# Mutational analysis of a nanobody designed against ribosomal protein eL18

Target, archaeal large ribosomal subunit protein eL18: MRKSRKNVVILGIIEDIIKRSHRDNSKMWREIARRLSRSASRSAEVNISRIARYTSESDVVAVPGKVLGSGIINHKVTVAAYAFSKKAREKIMNSGGECLSLTELAGRIPEGKGIRIME

Starting nanobody (numbered sequentially, like the target): QVQLVESGGGLVQPGGSLRLSCAASRSLNGFFEMGWYRQAPGKERESVASHFIAGITFYADSVKGRFTISRDNAKNTVYLQMNSLKPEDTAVYYCTTESFDSEPESWGQGTQVTVSS

All structures and changes in binding were computational predictions, and none was checked by experiment.

Variant 1. A54Y+I56K, in CDR2, was predicted to bind much more weakly than the starting nanobody, which served as the reference until a variant improved on it. A54 had grazed target M1, and I56 had rested against target E15 and I18. Placing a charge beside I18 may have been costly, but the variant could not be positioned reliably, so the cause remained uncertain.

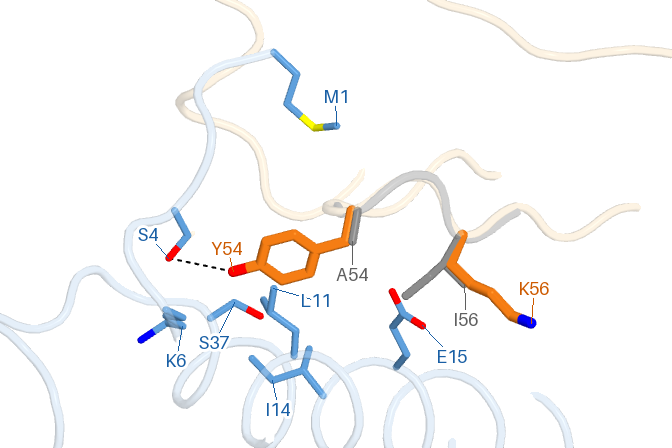
A54Y+I56K near target M1, I14 and E15, with old side chains in gray, new ones in orange and target residues in blue. Only one of the repeated predictions is pictured each time, with dashes for its possible hydrogen bonds; some don't hold up in repeat predictions, and the text doesn't count them.

Variant 2. G55I+S102Y, in CDR2 and CDR3, left predicted binding essentially unchanged. I55 reached target L11, while Y102, like the serine, only brushed the target. The nanobody shifted, gaining contacts with target H22 but losing some with I18 and R30, and these changes may have offset each other.

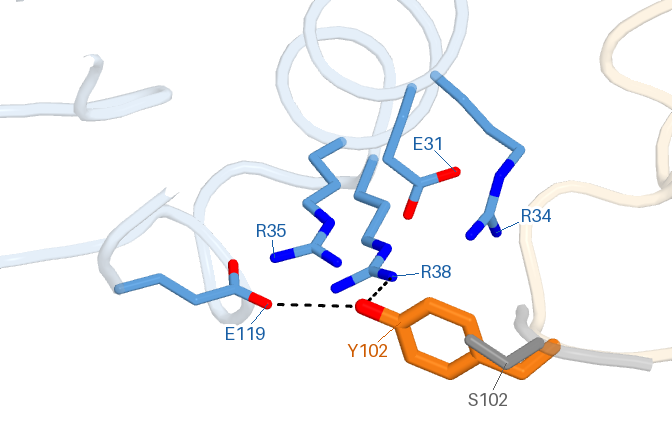
S102Y near target E31, R34, R35 and R38.

Variant 3. E33L+S102G, in CDR1 and CDR3, had about the same predicted affinity as the reference. The salt bridge from E33 to target R30 disappeared, as did the backbone hydrogen bond between nanobody D101 and target R34. The contacts did not explain why these losses were tolerated.

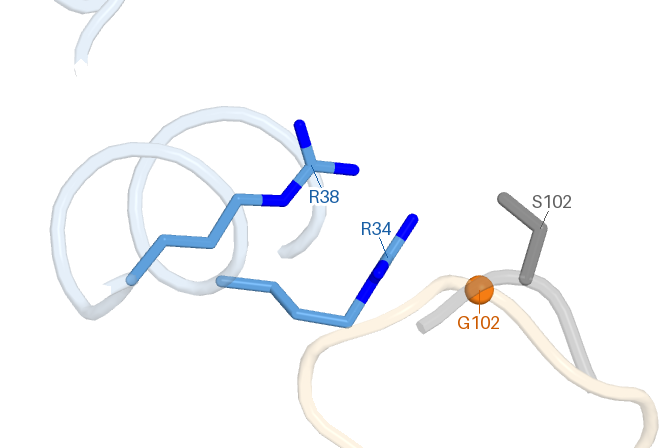
S102G near target R34 and R38.

Variant 4. D101E+S102T, in CDR3, produced no clear predicted gain or loss. E101 preserved the negative charge, the salt bridge to target R42 and the backbone hydrogen bond to target R34. T102 added a hydrogen bond to R34 without evident benefit.

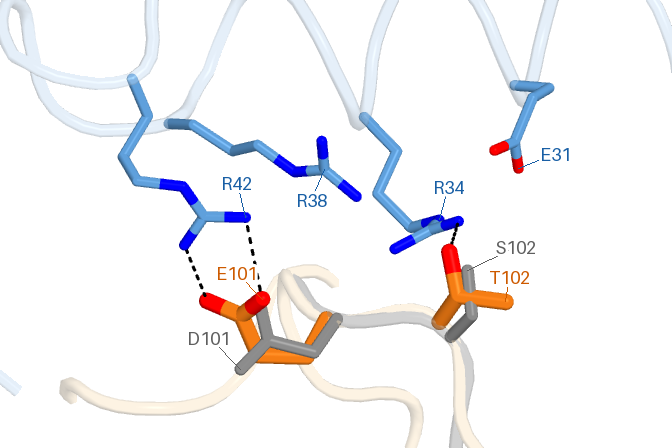
D101E+S102T near target R34, R38 and R42.

Variant 5. I56Y+F58T, in CDR2, caused a large predicted loss of binding. Y56 still covered target E15 and I18 and also reached K19. However, F58 had lain across target I18, K19 and H22, and T58 made no lasting contact, suggesting that threonine was too small to cover this helical face.

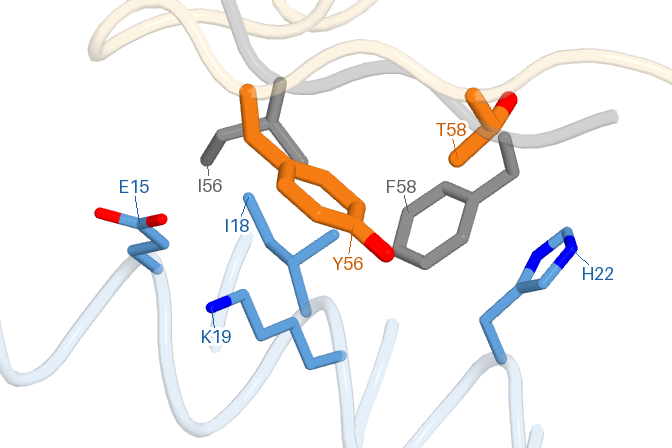
I56Y+F58T near target E15, I18, K19 and H22.

Variant 6. F32L+I53R, in CDR1 and CDR2, sharply reduced predicted binding. F32 had spanned target I18, R30, A33, R34 and S37, while I53 had skimmed target I14, I18 and S37. No reliable binding geometry emerged. Either losing the ring or adding a charge near nonpolar residues could have been responsible.

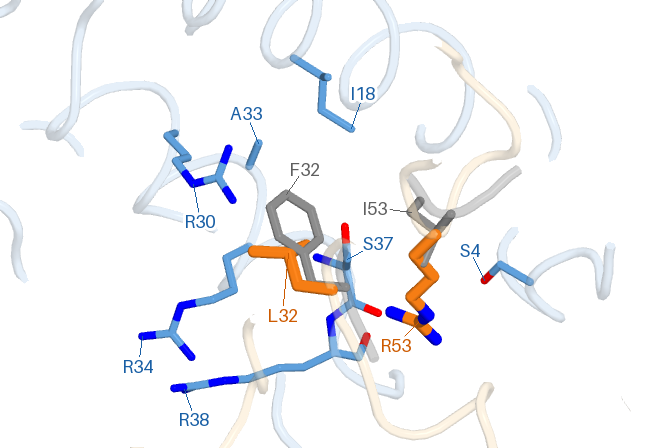
F32L+I53R overlaid on the reference pose, near target I18, R30, A33, R34 and S37.

Variant 7. G30D+F100L, in CDR1 and CDR3, was predicted to bind more tightly and became the reference. L100 retained the contact with target S37 and the backbone hydrogen bond to R34, and added one to target R38. D30, like the glycine, made no persistent contact, although its charge may have suited this arginine-rich surface. Neither mutation could be credited alone.

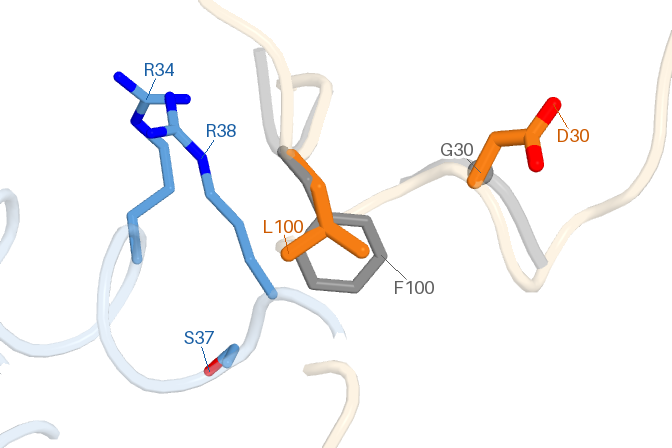
G30D+F100L with target R34, S37 and R38.

Variant 8. F52I+F58L, in CDR2, had much lower predicted affinity than the new reference. I52 kept target I18 but lost R30, and L58 kept target H22 but lost I18 and K19. Both side chains were still hydrophobic, so the breadth of the rings probably mattered.

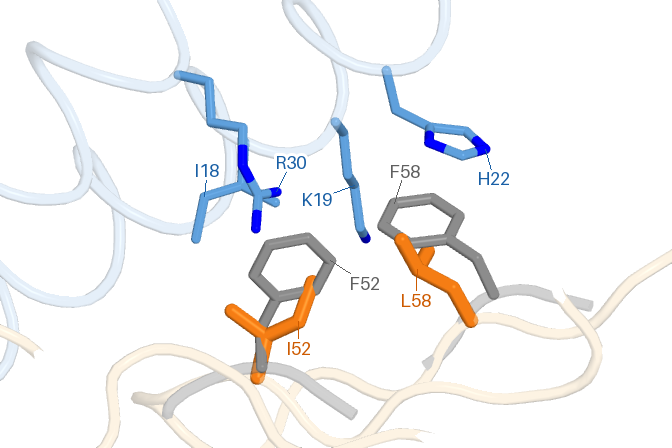
F52I+F58L near target I18, K19, H22 and R30.

Variant 9. With F58D+D101R, predicted binding was greatly reduced. D58 formed a hydrogen bond to target H22 but no longer covered I18 or K19. R101 replaced the salt bridge to target R42 with a close approach of positive charges. Lost packing and repulsion plausibly both contributed.

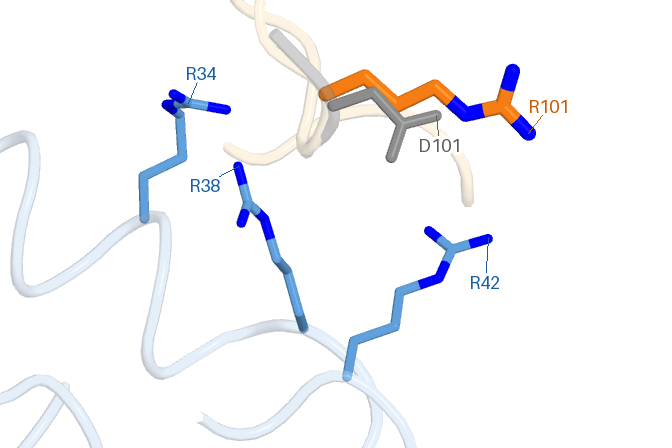
D101R near target R34, R38 and R42.

Variant 10. E33W+I53L was predicted to bind more weakly. W33 leaned against target R30 in place of the salt bridge, L53 remained peripheral, and nanobody F58 lost contact with target K19. Because variant 3 had tolerated removal of the same salt bridge, the bulk of tryptophan or the mutation at position 53 seemed a likelier cause.

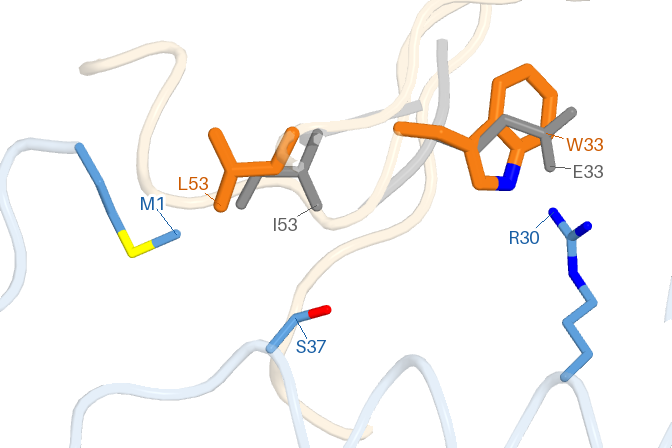
E33W+I53L with target M1, R30 and S37.

Variant 11. S99D+S102T, in CDR3, lowered predicted affinity. D99 only grazed target R34, as the serine had, so its charge earned no salt bridge. In this reference S102 formed a hydrogen bond to R34, which T102 lost. Threonine had made that bond in variant 4, so its effect appeared to depend on the surrounding loop.

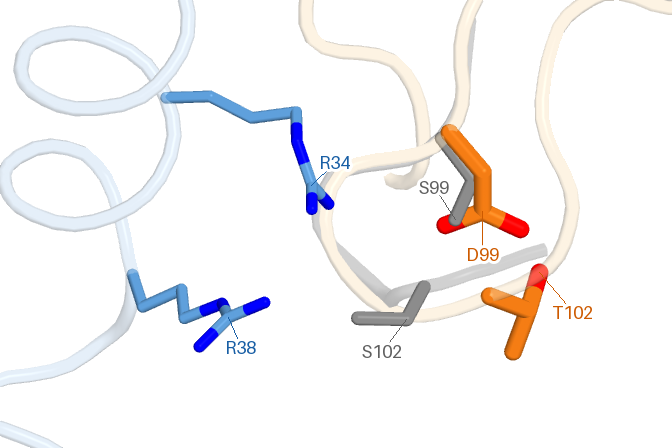
S99D+S102T near target R34 and R38.

Variant 12. F32D+L100Q gave a predicted loss of binding. The nanobody adopted a different orientation, with D32 forming a salt bridge to target R38 and Q100 a hydrogen bond to target R42. These polar contacts apparently did not make up for the broad packing of F32 and the backbone hydrogen bonds of L100.

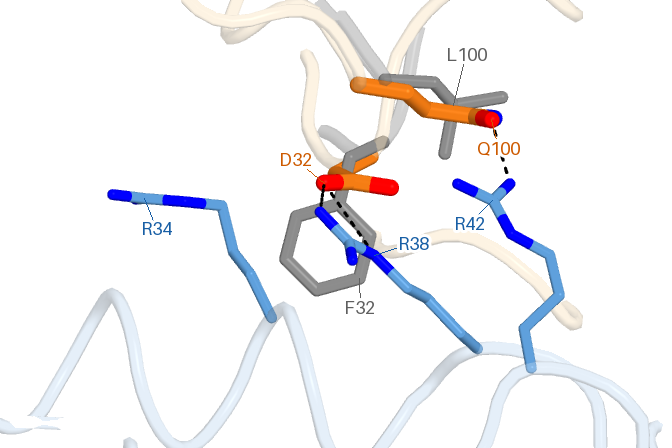
F32D+L100Q near target R34, R38 and R42, with the reference overlaid on the variant's pose.

Variant 13. F32I+F52Y was predicted to bind far more weakly. Y52 retained its packing and added a hydrogen bond to target R30, whereas I32 kept target A33 and R34 but lost I18, R30 and S37. This pointed to the smaller side chain at position 32, although a cost from the tyrosine hydroxyl could not be excluded.

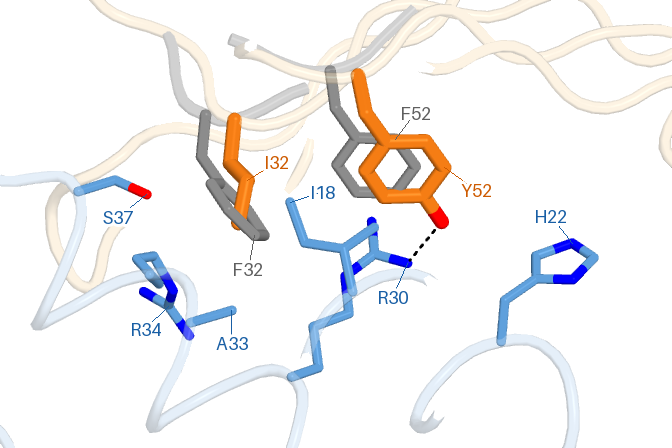
F32I+F52Y near target I18, R30, A33, R34 and S37.

Variant 14. For L100Q+S102Q, predicted affinity was much lower. Q100 kept the backbone hydrogen bond to target R34 but lost the one to R38 and the contact with S37. Q102 approached several charged target residues loosely and lacked the serine's hydrogen bond to R34. The flexible polar side chains seemed to seat CDR3 less well.

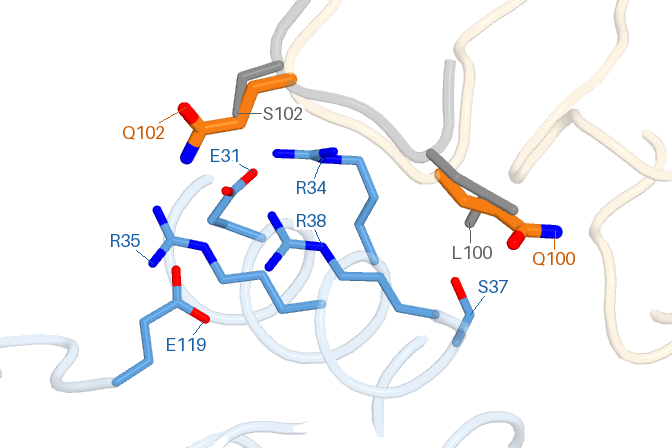
L100Q+S102Q near target E31, R34, S37 and R38.

Variant 15. L100E+S102D led to a large predicted loss. E100 stayed against target S37 but lost the backbone hydrogen bond to R38. D102 formed salt bridges with target R34 and R38 while also lying close to target E31. Repulsion from E31 and the cost of stripping water from carboxylates may have outweighed the new bridges.

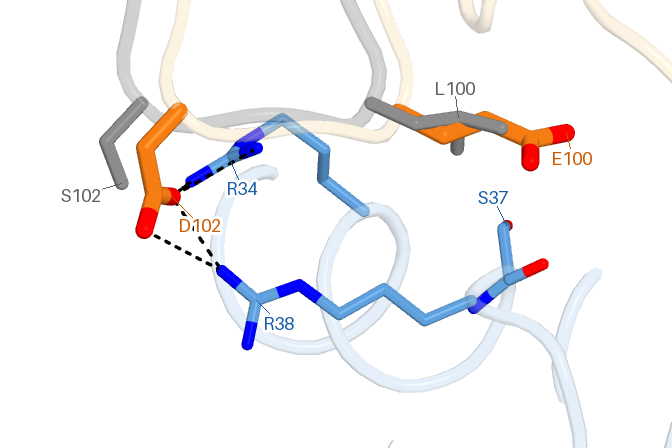
L100E+S102D near target R34, S37 and R38.

Variant 16. L100Y+S102D reduced predicted binding, though less severely than variant 15. Y100 preserved the contacts of leucine, and D102 again met target R34, R38 and the like-charged E31. The two variants differed only at position 100, where tyrosine was thus favored over glutamate, perhaps because the backbone hydrogen bond to R38 survived.

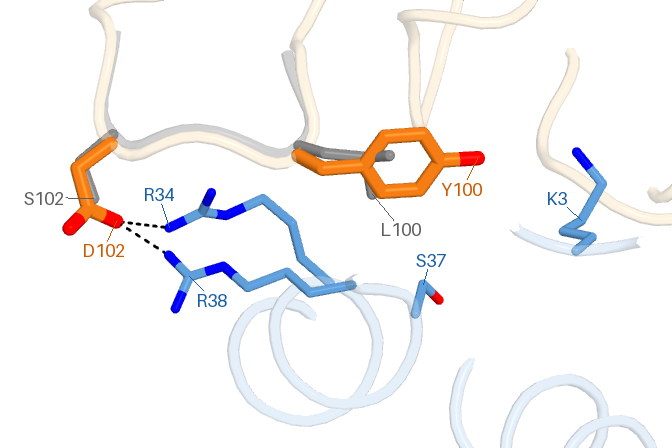
L100Y+S102D near target R34, S37 and R38.

Variant 17. I56L+F58W greatly lowered predicted affinity. L56 maintained contact with target E15, I18 and K19, but W58 merely brushed target H22, and nanobody F52 lost target R30. The larger indole ring probably did not fit where phenylalanine had.

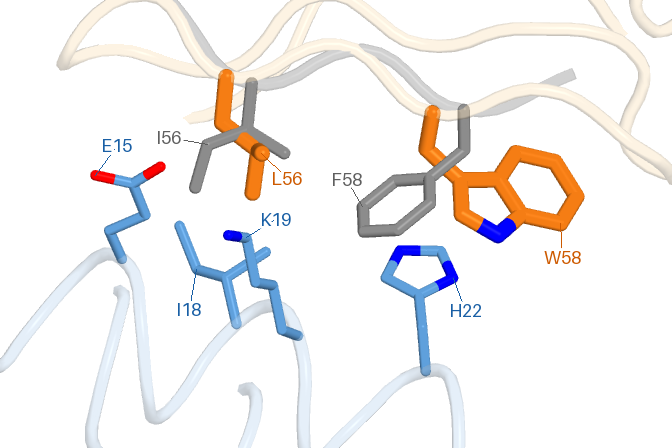
I56L+F58W near target E15, I18, K19 and H22.

Variant 18. N29L+A54L, in CDR1 and CDR2, improved predicted binding and became the reference. L29 reached target R2, whereas asparagine had made no stable contact. L54 settled against target M1, I14 and E15, where alanine had only skimmed the surface. Nanobody D30 also gained a salt bridge to R2 and I53 closed onto target I18, although F32 lost target R30. The gain probably came from extending the interface to the target's N-terminus, but the two mutations were not tested separately.

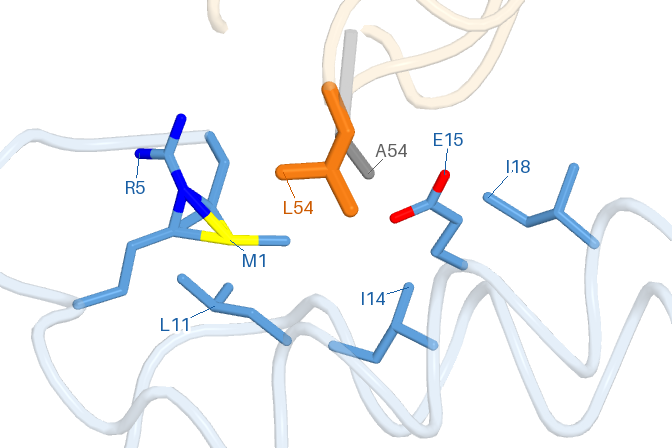
A54L near target M1, I14, E15 and I18.

The best design carried N29L+G30D+A54L+F100L, from variants 7 and 18. It was predicted to bind much more tightly than the starting nanobody, and its interface was modelled with confidence.

Final sequence: QVQLVESGGGLVQPGGSLRLSCAASRSLLDFFEMGWYRQAPGKERESVASHFILGITFYADSVKGRFTISRDNAKNTVYLQMNSLKPEDTAVYYCTTESLDSEPESWGQGTQVTVSS

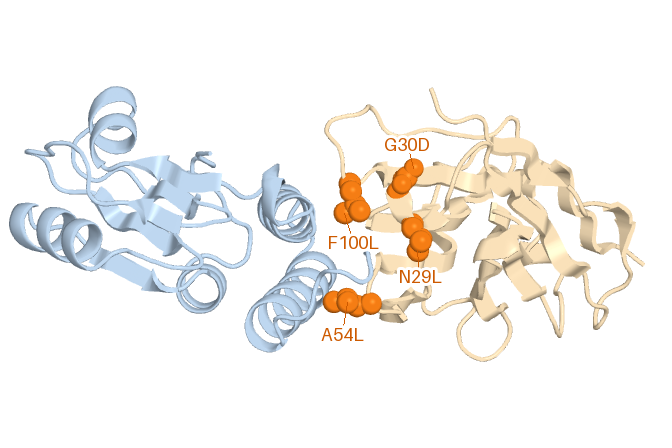
The final complex, with the target in pale blue, the nanobody in pale orange and the side chains of N29L+G30D+A54L+F100L as orange spheres.

Overall, the predictions favored a binder that covered the helical surface around target I18 with well-fitted hydrophobic side chains: phenylalanine at positions 32, 52 and 58, supported by I53 and I56. Leucines at 29 and 54 extended the contact to the target's N-terminus. Acidic residues bordered this core, with D30 facing target R2, E98 facing target R30 and R34, and the apparently more dispensable E33 facing R30. In CDR3, positions 99 to 101 held target R34 through backbone hydrogen bonds. Leucine was favored at 100, and either acidic residue was tolerated at 101.

The predictions argued against replacing any of the three core phenylalanines, since every variant that did so fared worse, even with another hydrophobic or aromatic residue. They also disfavored variants with a positive charge at 53, 56 or 101, glutamine or glutamate at 100, or aspartate at 99 or 102, despite the nearby target arginines. Because mutations were made in pairs, most of these preferences at single positions remained inferences.